The target is glutaredoxin from Desulfobulbus oligotrophicus.

Target sequence: MDAKKNTLAAEDAWNLLRTARQVLVARGKNFQVFAPQTDSKEDLLAKALGRTGNLRAPTIRINDEIWVGFSESLYARLPG

Starting nanobody, numbered sequentially along its chain: QVQLVESGGGLAQAGGSLRLSCAASGRTFEHMLNAWFRQPPGKEREFVAAGSSDGSKTYYADSVKGRFTISRDNAKNTVYLQMNSLKPEDTAVYYCAAFQDLTYGYTESLRYWGQGTQVTVSS

Backbone model:
Amino acid sequence: MDAKKNTLAAEDAWNLLRTARQVLVARGKNFQVFAPQTDSKEDLLAKALGRTGNLRAPTIRINDEIWVGFSESLYARLPG
Amino acid sequence: QVQLVESGGGLAQAGGSLRLSCAASGRTFEHMLNAWFRQPPGKEREFVAAGSSDGSKTYYADSVKGRFTISRDNAKNTVYLQMNSLKPEDTAVYYCAAFQDLTYGYTESLRYWGQGTQVTVSS
């Protein structure tokens, strides 16, 4: 990869998200937890992709989890 | 590697203002979420503010919303926290942090924390 893109569409987003043990997707002031190995791909992507069909920003990896979007309750789990 | 150095802490009076800076050395803040955390005396570290990697969005804890503003100057590799209307409850060690934003296609997880700067607000 010569350059990084600032968007990940559904297929690329899934390939990233499936690498995590859990994906925590921001929802309002809270978040929802998915296990990509057992939960529905379609359900996870429905929450993790934004209106444009791209992975919601910000997305960060914390240990074996990936956090999608922002919420205060999600980020209150930092530092770690 | 990115090294983060906070500055601008110190003593302030209630109602006053301080501006914290977080300078990056080595690599730039490109494609990183920038955040500020604080650790009040005897308490756990808590989230304060974050700025999205493209600079288009900012996020704040309810306790500081309307009083604190996160910003960054990419030309200077520096993130700021403008703290207005300070309260004694804002007394804490303030930490700058940076996290790789994976929406840019990165697969590596990179996280950086500064050493912290003390802010003390007296009544």

All structures and binding outcomes here are computer predictions, not measurements.

Design 1 changes the nanobody's Leu33 to Lys, Tyr104 to Trp and Gly105 to Lys. Leu33, in CDR1, rests on target Pro58 and Tyr75; in CDR3, Tyr104 meets target Lys4 and Lys5, and Gly105 grazes target Leu8. It comes out far behind the start in the prediction, with no reliable bound arrangement. A charge against the largely nonpolar proline and tyrosine is one possible cause. The start remains the working design.

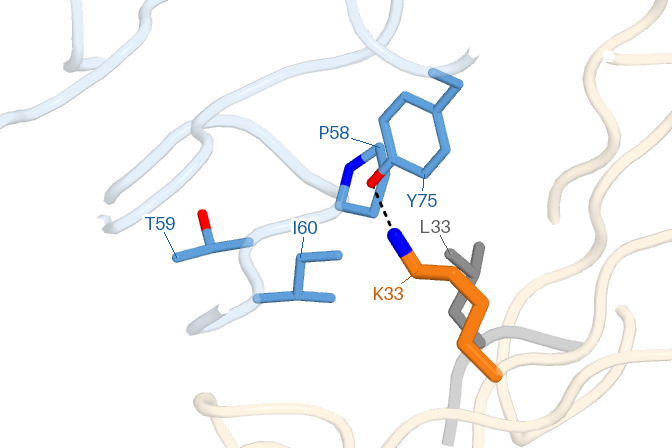
Leu33 to Lys near target Pro58 and Tyr75, with the old side chain gray, the new one orange and target residues blue. Here and below, any dashes link polar atoms that lie close in one sampled model; the text follows the consensus of the predictions, so the two can differ.

Design 2 changes Thr103 to Val, where CDR3 lies against target Leu55 and Ala57. The prediction puts it ahead, and it becomes the working design. Valine keeps both contacts, adds target Thr7 and forms a backbone hydrogen bond with target Leu8. Exchanging a hydroxyl for a methyl preserves the branched shape and probably suits this nonpolar patch better.

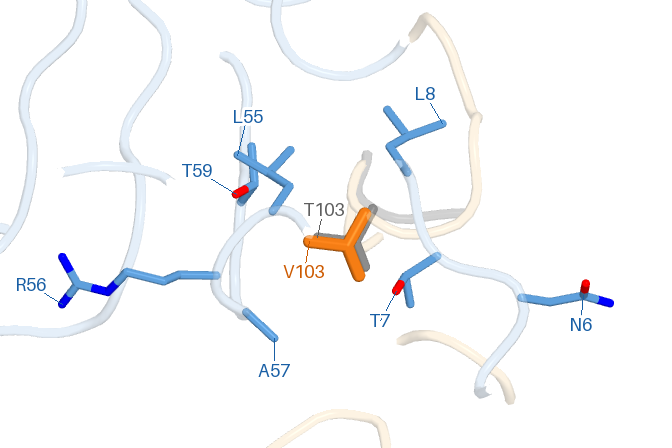
Thr103 to Val among target Thr7, Leu8, Leu55 and Ala57.

Design 3 takes Leu102 to Ile and Ser109 to Ala, both in CDR3. Leu102 contacts target Leu16, Thr59, Ile60 and Arg61, pairing backbones with Thr59. Ser109 touches target Ile60 and Arg61 and hydrogen-bonds to the latter's backbone. The pair falls far behind. Isoleucine keeps the backbone pairing but trades target Arg61 for Ile66, while alanine loses the hydrogen bond and Ile60. Either altered branching or the missing hydroxyl could be responsible.

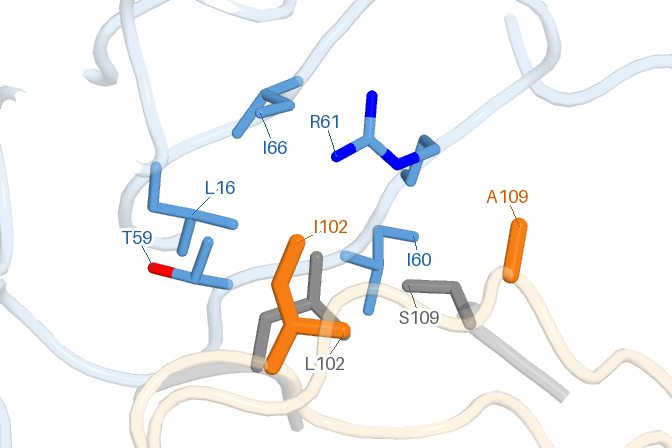
Leu102 to Ile and Ser109 to Ala beside target Leu16, Ile60, Arg61 and Ile66.

Design 4 combines Leu102 to Arg, Tyr104 to Phe and Arg111 to Asp. Leu102 sits between target Leu16 and the Thr59 to Arg61 strand, Tyr104 now touches target Thr7, and Arg111, late in CDR3, leans on target Ile62. In the prediction it lands far behind, and the binder cannot be placed with confidence. Arginine in leucine's mostly nonpolar site is a plausible cause, though not an isolated one.

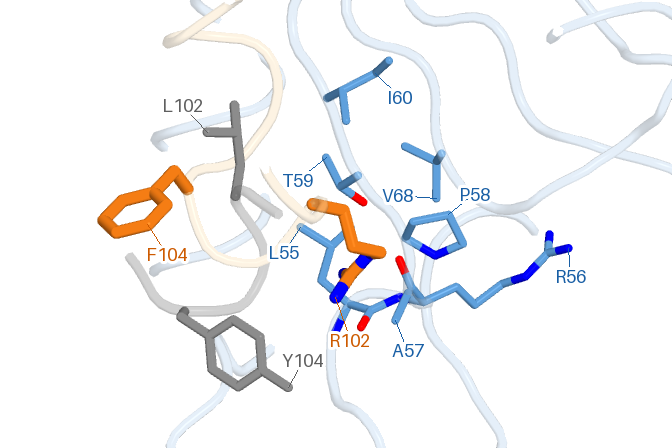
Leu102 to Arg and Tyr104 to Phe, laid onto the earlier pose near target Leu55 through Ile60.

Design 5 changes Asn34 to Ser, Asp101 to Leu and Val103 to Gly. Asn34, in CDR1, has no lasting target contact. Asp101, in CDR3, touches target Pro58 and hydrogen-bonds to the backbone of target Thr59, while Val103 covers target Thr7, Leu55 and Ala57. The result is far behind. Ser34 makes no steady contact, and Leu101 and Gly103 only skim the target. Losing a polar anchor and nonpolar packing together probably loosens the loop.

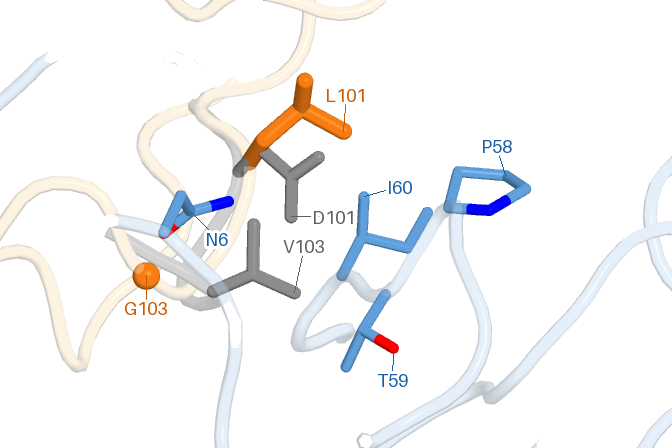
Val103 to Gly and Asp101 to Leu near target Asn6, Pro58 and Thr59, with the old binder laid onto the new pose.

Design 6 pairs Leu102 to Tyr, at the target strand, with Val103 to Thr, at the target's Leu55 and Ala57 patch. It trails the working design by a wide margin. Tyr102 loses target Ile60, Thr103 retains only target Ala57, and binder Ser109 loses its hydrogen bond. The larger ring may shift the loop, compounding the return to threonine.

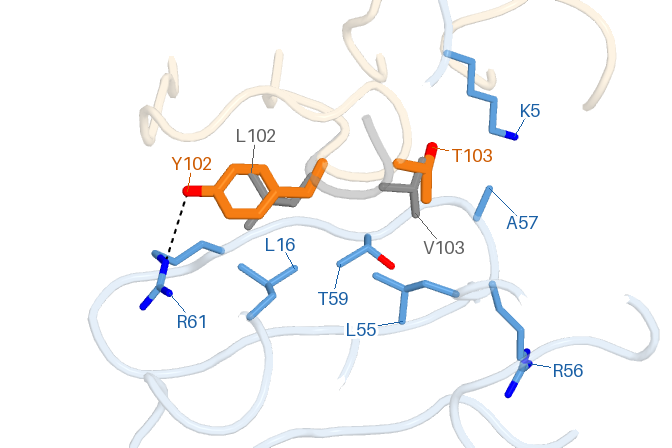
Val103 to Thr and Leu102 to Tyr with target Leu16, Leu55, Ala57 and Arg61.

Design 7 takes Asp101 to His and Thr107 to Ile. Asp101 bonds to the target's Thr59 backbone, whereas Thr107, also in CDR3, just brushes target Arg61. The prediction places it far behind. Ile107 gains a backbone hydrogen bond to Arg61, but His101 loses aspartate's bond, and binder Val103 loses target Thr7, Leu8 and Ala57. Aspartate may help position the neighboring loop residues.

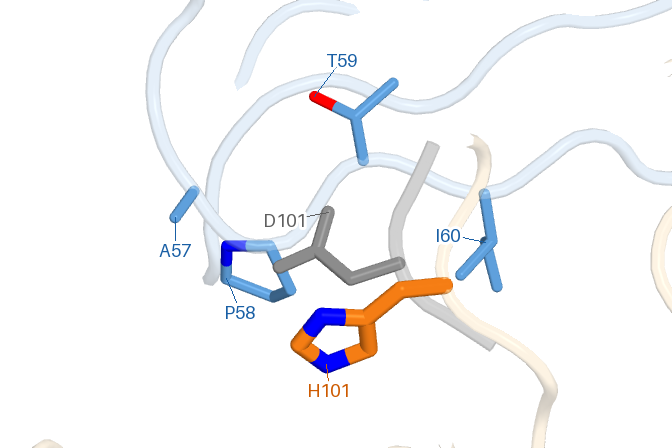
Asp101 to His beside target Ala57 through Ile60.

Design 8 changes Asp101 to Ala, Tyr104 to Asn and Ser109 to Arg. Asp101 and Ser109 bond to the target backbone at Thr59 and Arg61, and Tyr104 touches target Thr7. It comes out far behind, without a dependable binding geometry. Removing both small hydrogen-bonding side chains may explain this, as may placing a positive charge near target Arg61.

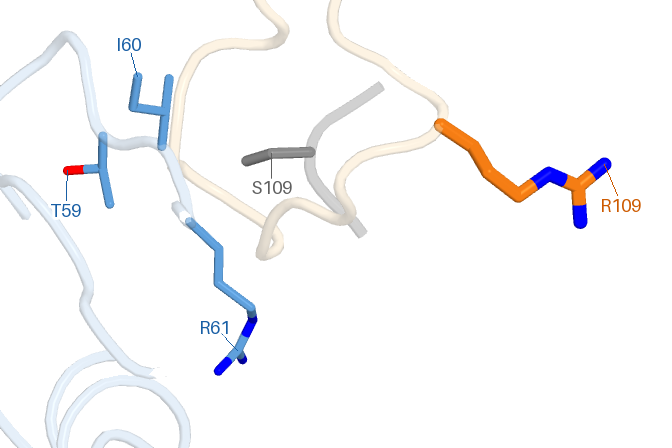
Ser109 to Arg, laid onto the earlier pose beside target Thr59, Ile60 and Arg61.

Design 9 changes Met32 to Phe, Lys57 to Arg and Ser109 to Asp. The first two, in CDR1 and CDR2, have no steady target contact; Ser109 lies against target Ile60 and Arg61. It comes out ahead in the prediction, and all three replacements enter the working design. Asp109 contacts target Arg61 and Ile62 and bonds to the backbone of target Asn63, while binder Arg111 also gains a hydrogen bond to Asn63. A carboxylate plausibly suits the neighborhood of Arg61. Phe32 and Arg57 still make no steady contact but could contribute indirectly.

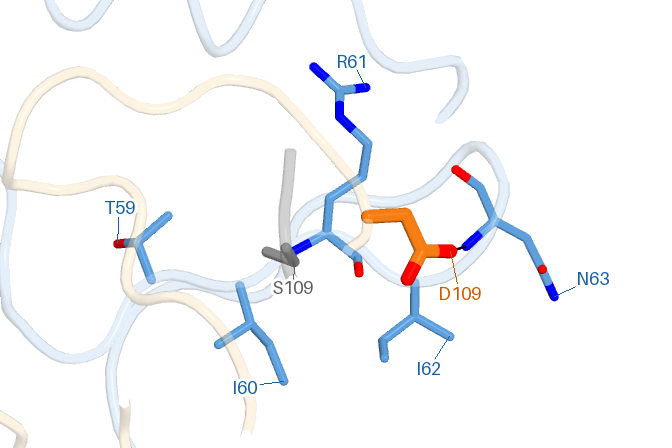
Ser109 to Asp alongside target Arg61, Ile62 and Asn63.

Design 10 takes Tyr104 to Pro and Asp109 to Ser. Tyr104 now only grazes target Lys5 and Asn6, while Asp109 spans target Arg61 to Asn63. The design drops far behind. Pro104 meets target Leu8, Ser109 bonds to Arg61's backbone again, and binder Asp101 and Val103 lose target Pro58 and Leu55, respectively. Proline may distort the loop, but its effect cannot be separated from losing aspartate.

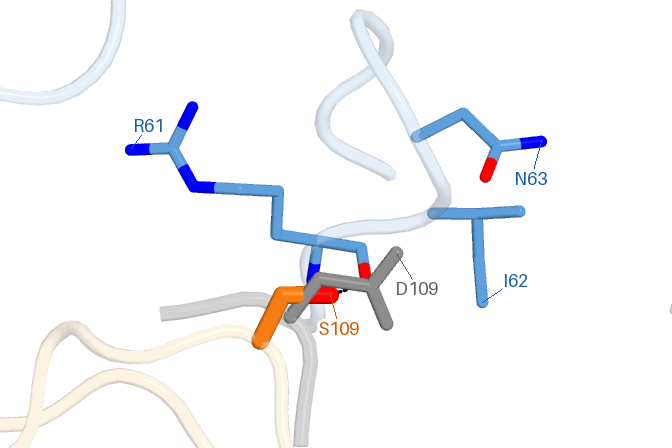
Asp109 to Ser beside target Arg61, Ile62 and Asn63.

Design 11 combines Leu33 to Arg, Leu102 to Gly and Arg111 to Lys. Leu33 covers target Pro58 and Tyr75, Leu102 bridges target Leu16 and the strand, and Arg111 engages target Ile62 and Asn63. The prediction leaves it far behind and yields no trustworthy complex. Stripping two nonpolar contact points at once is a likely reason.

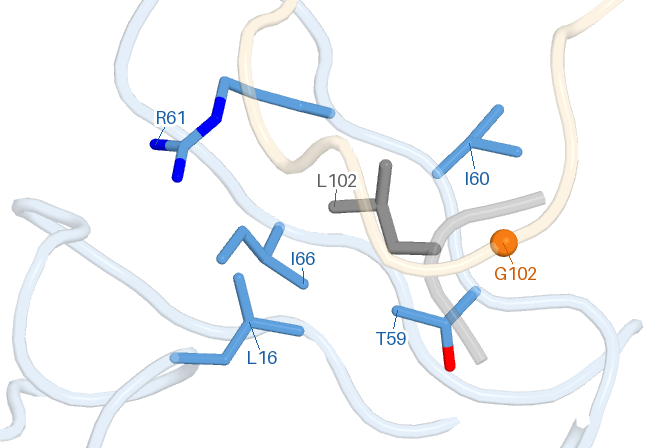
Leu102 to Gly, laid onto the earlier pose near target Leu16 and Thr59 through Arg61.

Design 12 changes only Val103 to Thr, against target Leu55 and Ala57. It comes out behind. Threonine keeps both neighbors and adds target Thr59, so lost contacts do not explain the result. As design 2 suggests, a methyl probably suits this patch better than a hydroxyl, which is costly to withdraw from water.

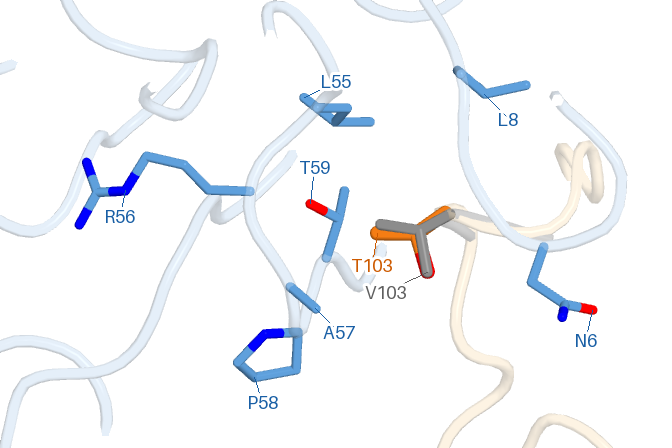
Val103 to Thr among target Leu55, Ala57 and Thr59.

Design 13 takes Asp101 to Thr and Gly105 to Pro. Asp101 engages target Pro58 and Thr59, and Gly105 lightly touches target Leu8. The working design stays ahead in the prediction. Thr101 fails to reproduce the hydrogen bond, Pro105 has no stable contact, and binder Val103 leaves its patch. Either the lost anchor or a stiffer loop could account for this.

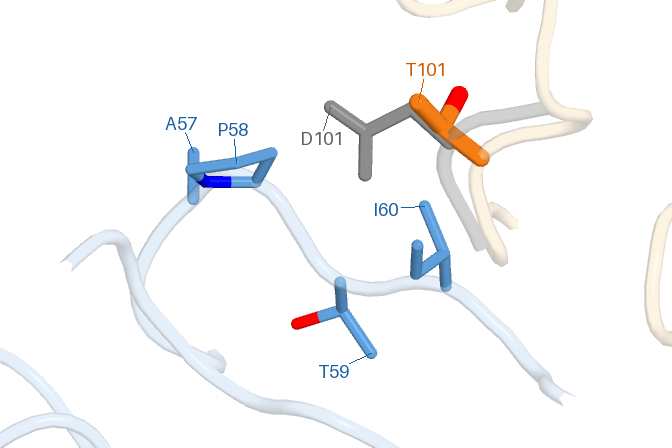
Asp101 to Thr near target Pro58, Thr59 and Ile60.

Design 14 changes Ser52 to His and Phe99 to Leu. Ser52, in CDR2, has no steady target contact; Phe99, in CDR3, meets target Ile60, Ile62 and Leu78. This pair comes out ahead and joins the working design. His52 reaches target Ala57 and Pro58, Leu99 keeps target Ile60 and Leu78, and framework Trp113 gains target Leu78 and Gly80. Histidine may fill a gap, and the smaller leucine may let the surfaces settle together; neither is tested alone.

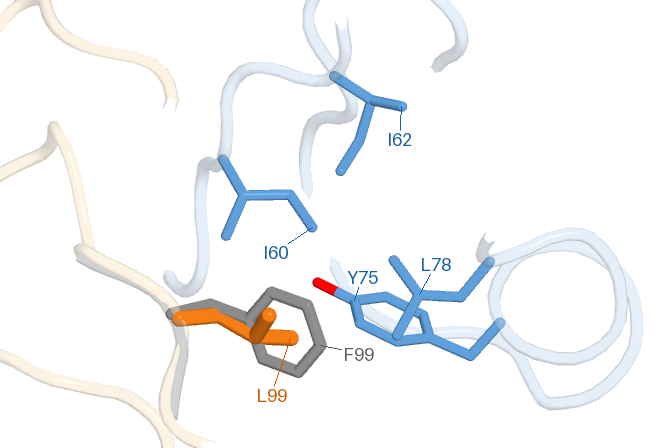
Phe99 to Leu among target Ile60, Ile62, Tyr75 and Leu78.

Design 15 takes Gly105 to Trp and Asp109 to Trp. Gly105 skims target Leu8, and Asp109 contacts target Arg61 through Asn63. The prediction puts it far behind. Trp105 reaches target Asp12, but Trp109 keeps only Arg61, and binder Thr107 and Arg111 lose hydrogen bonds to target Arg61 and Asn63. The added bulk seems to disrupt this polar network.

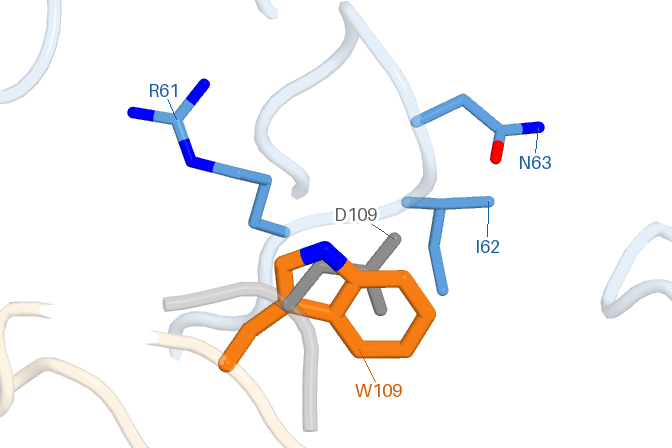
Asp109 to Trp beside target Arg61, Ile62 and Asn63.

Design 16 makes one replacement, Arg111 to Asn. The arginine lies on target Ile62 and hydrogen-bonds to target Asn63 and the Gly80 backbone. It falls far behind. Asn111 bonds to the target's Arg61 backbone instead, and binder Arg45, Thr107 and Asp109 each lose an interaction. Arginine's reach probably matters, and its charge may suit the end of the target chain at Gly80.

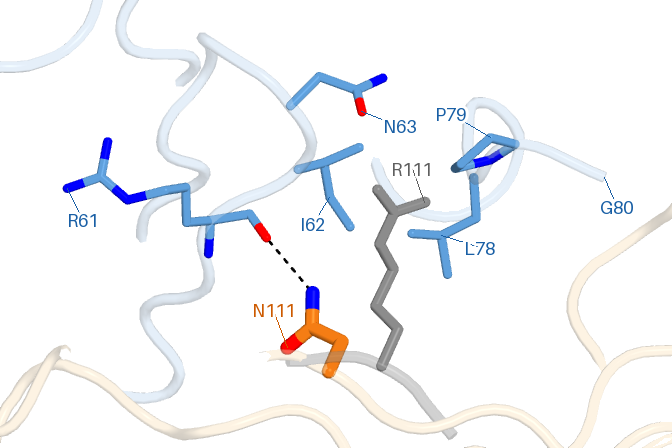
Arg111 to Asn with target Arg61, Ile62, Asn63 and Gly80.

Design 17 changes His31 to Glu, Thr107 to Trp and Arg111 to Tyr. His31, in CDR1, touches target Lys4 and bonds to its backbone; Thr107 engages target Leu16 and Arg61; Arg111 links target Ile62, Asn63 and Gly80. It comes out far behind in the prediction. Glu31 forms a salt bridge with Lys4, but Trp107 hardly contacts the target and Tyr111 keeps only Ile62. The lost hydrogen bonds, including that of binder Asp109, probably outweigh the new charge pair.

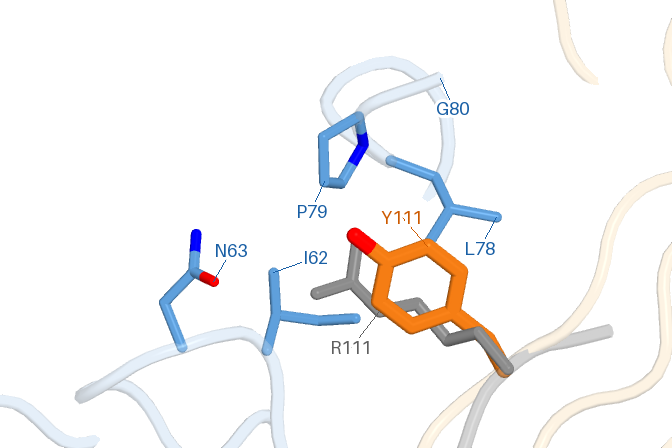
Arg111 to Tyr near target Ile62, Asn63 and Gly80.

Design 18 changes Leu102 to Met, between target Leu16 and the Thr59 to Arg61 strand. It comes out behind. Methionine preserves leucine's contacts and adds target Ile66, so the contacts alone offer no explanation. Its more flexible chain may cost more to hold in place.

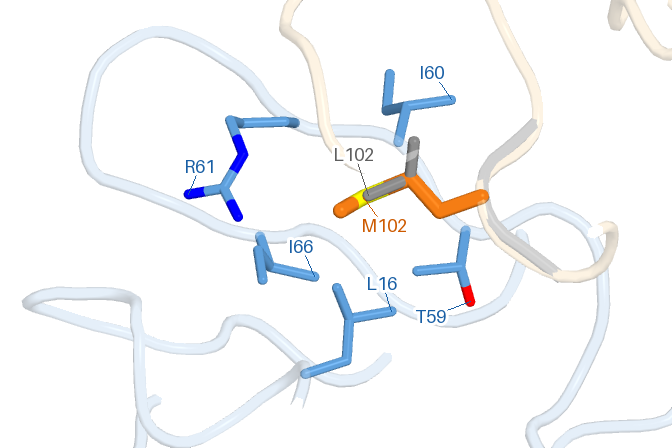
Leu102 to Met among target Leu16, Ile60, Arg61 and Ile66.

The best overall is design 14, far ahead of the start in the prediction and with a confidently modelled interface. It carries Met32 to Phe, Ser52 to His, Lys57 to Arg, Phe99 to Leu, Thr103 to Val and Ser109 to Asp.

Final sequence: QVQLVESGGGLAQAGGSLRLSCAASGRTFEHFLNAWFRQPPGKEREFVAAGHSDGSRTYYADSVKGRFTISRDNAKNTVYLQMNSLKPEDTAVYYCAALQDLVYGYTEDLRYWGQGTQVTVSS

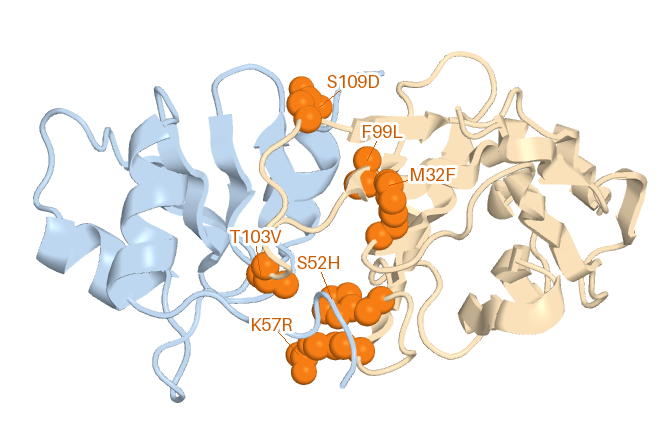
The whole final complex, with the target pale blue, the binder pale orange and side chains that differ from the start as orange spheres.

The predictions favor a binder whose CDR3 follows the target's Thr59 to Ile62 strand. Single replacements give the clearest preferences: leucine over methionine at 102, against target Leu16 and the strand; nonpolar valine over threonine at 103, against target Leu55 and Ala57; and long, charged arginine over asparagine at 111, reaching target Asn63 and Gly80. Combined replacements suggest, less firmly, aspartates at 101 and 109 to bond with the target backbone, a compact Thr107, and His52 together with Leu99. Around these, binder Leu33 covers target Pro58 and Tyr75, while the binder's aromatic Phe37, Phe47, Tyr59 and Trp113, never varied here, cover target Phe70 and Leu78.

The predictions disfavor designs that put charge at binder positions 33 or 102, large rings at 107 or 109, or proline at 104 or 105, although each appears only alongside other replacements. Above all, they favor keeping close nonpolar packing and the hydrogen bonds along the strand over simply adding contacts.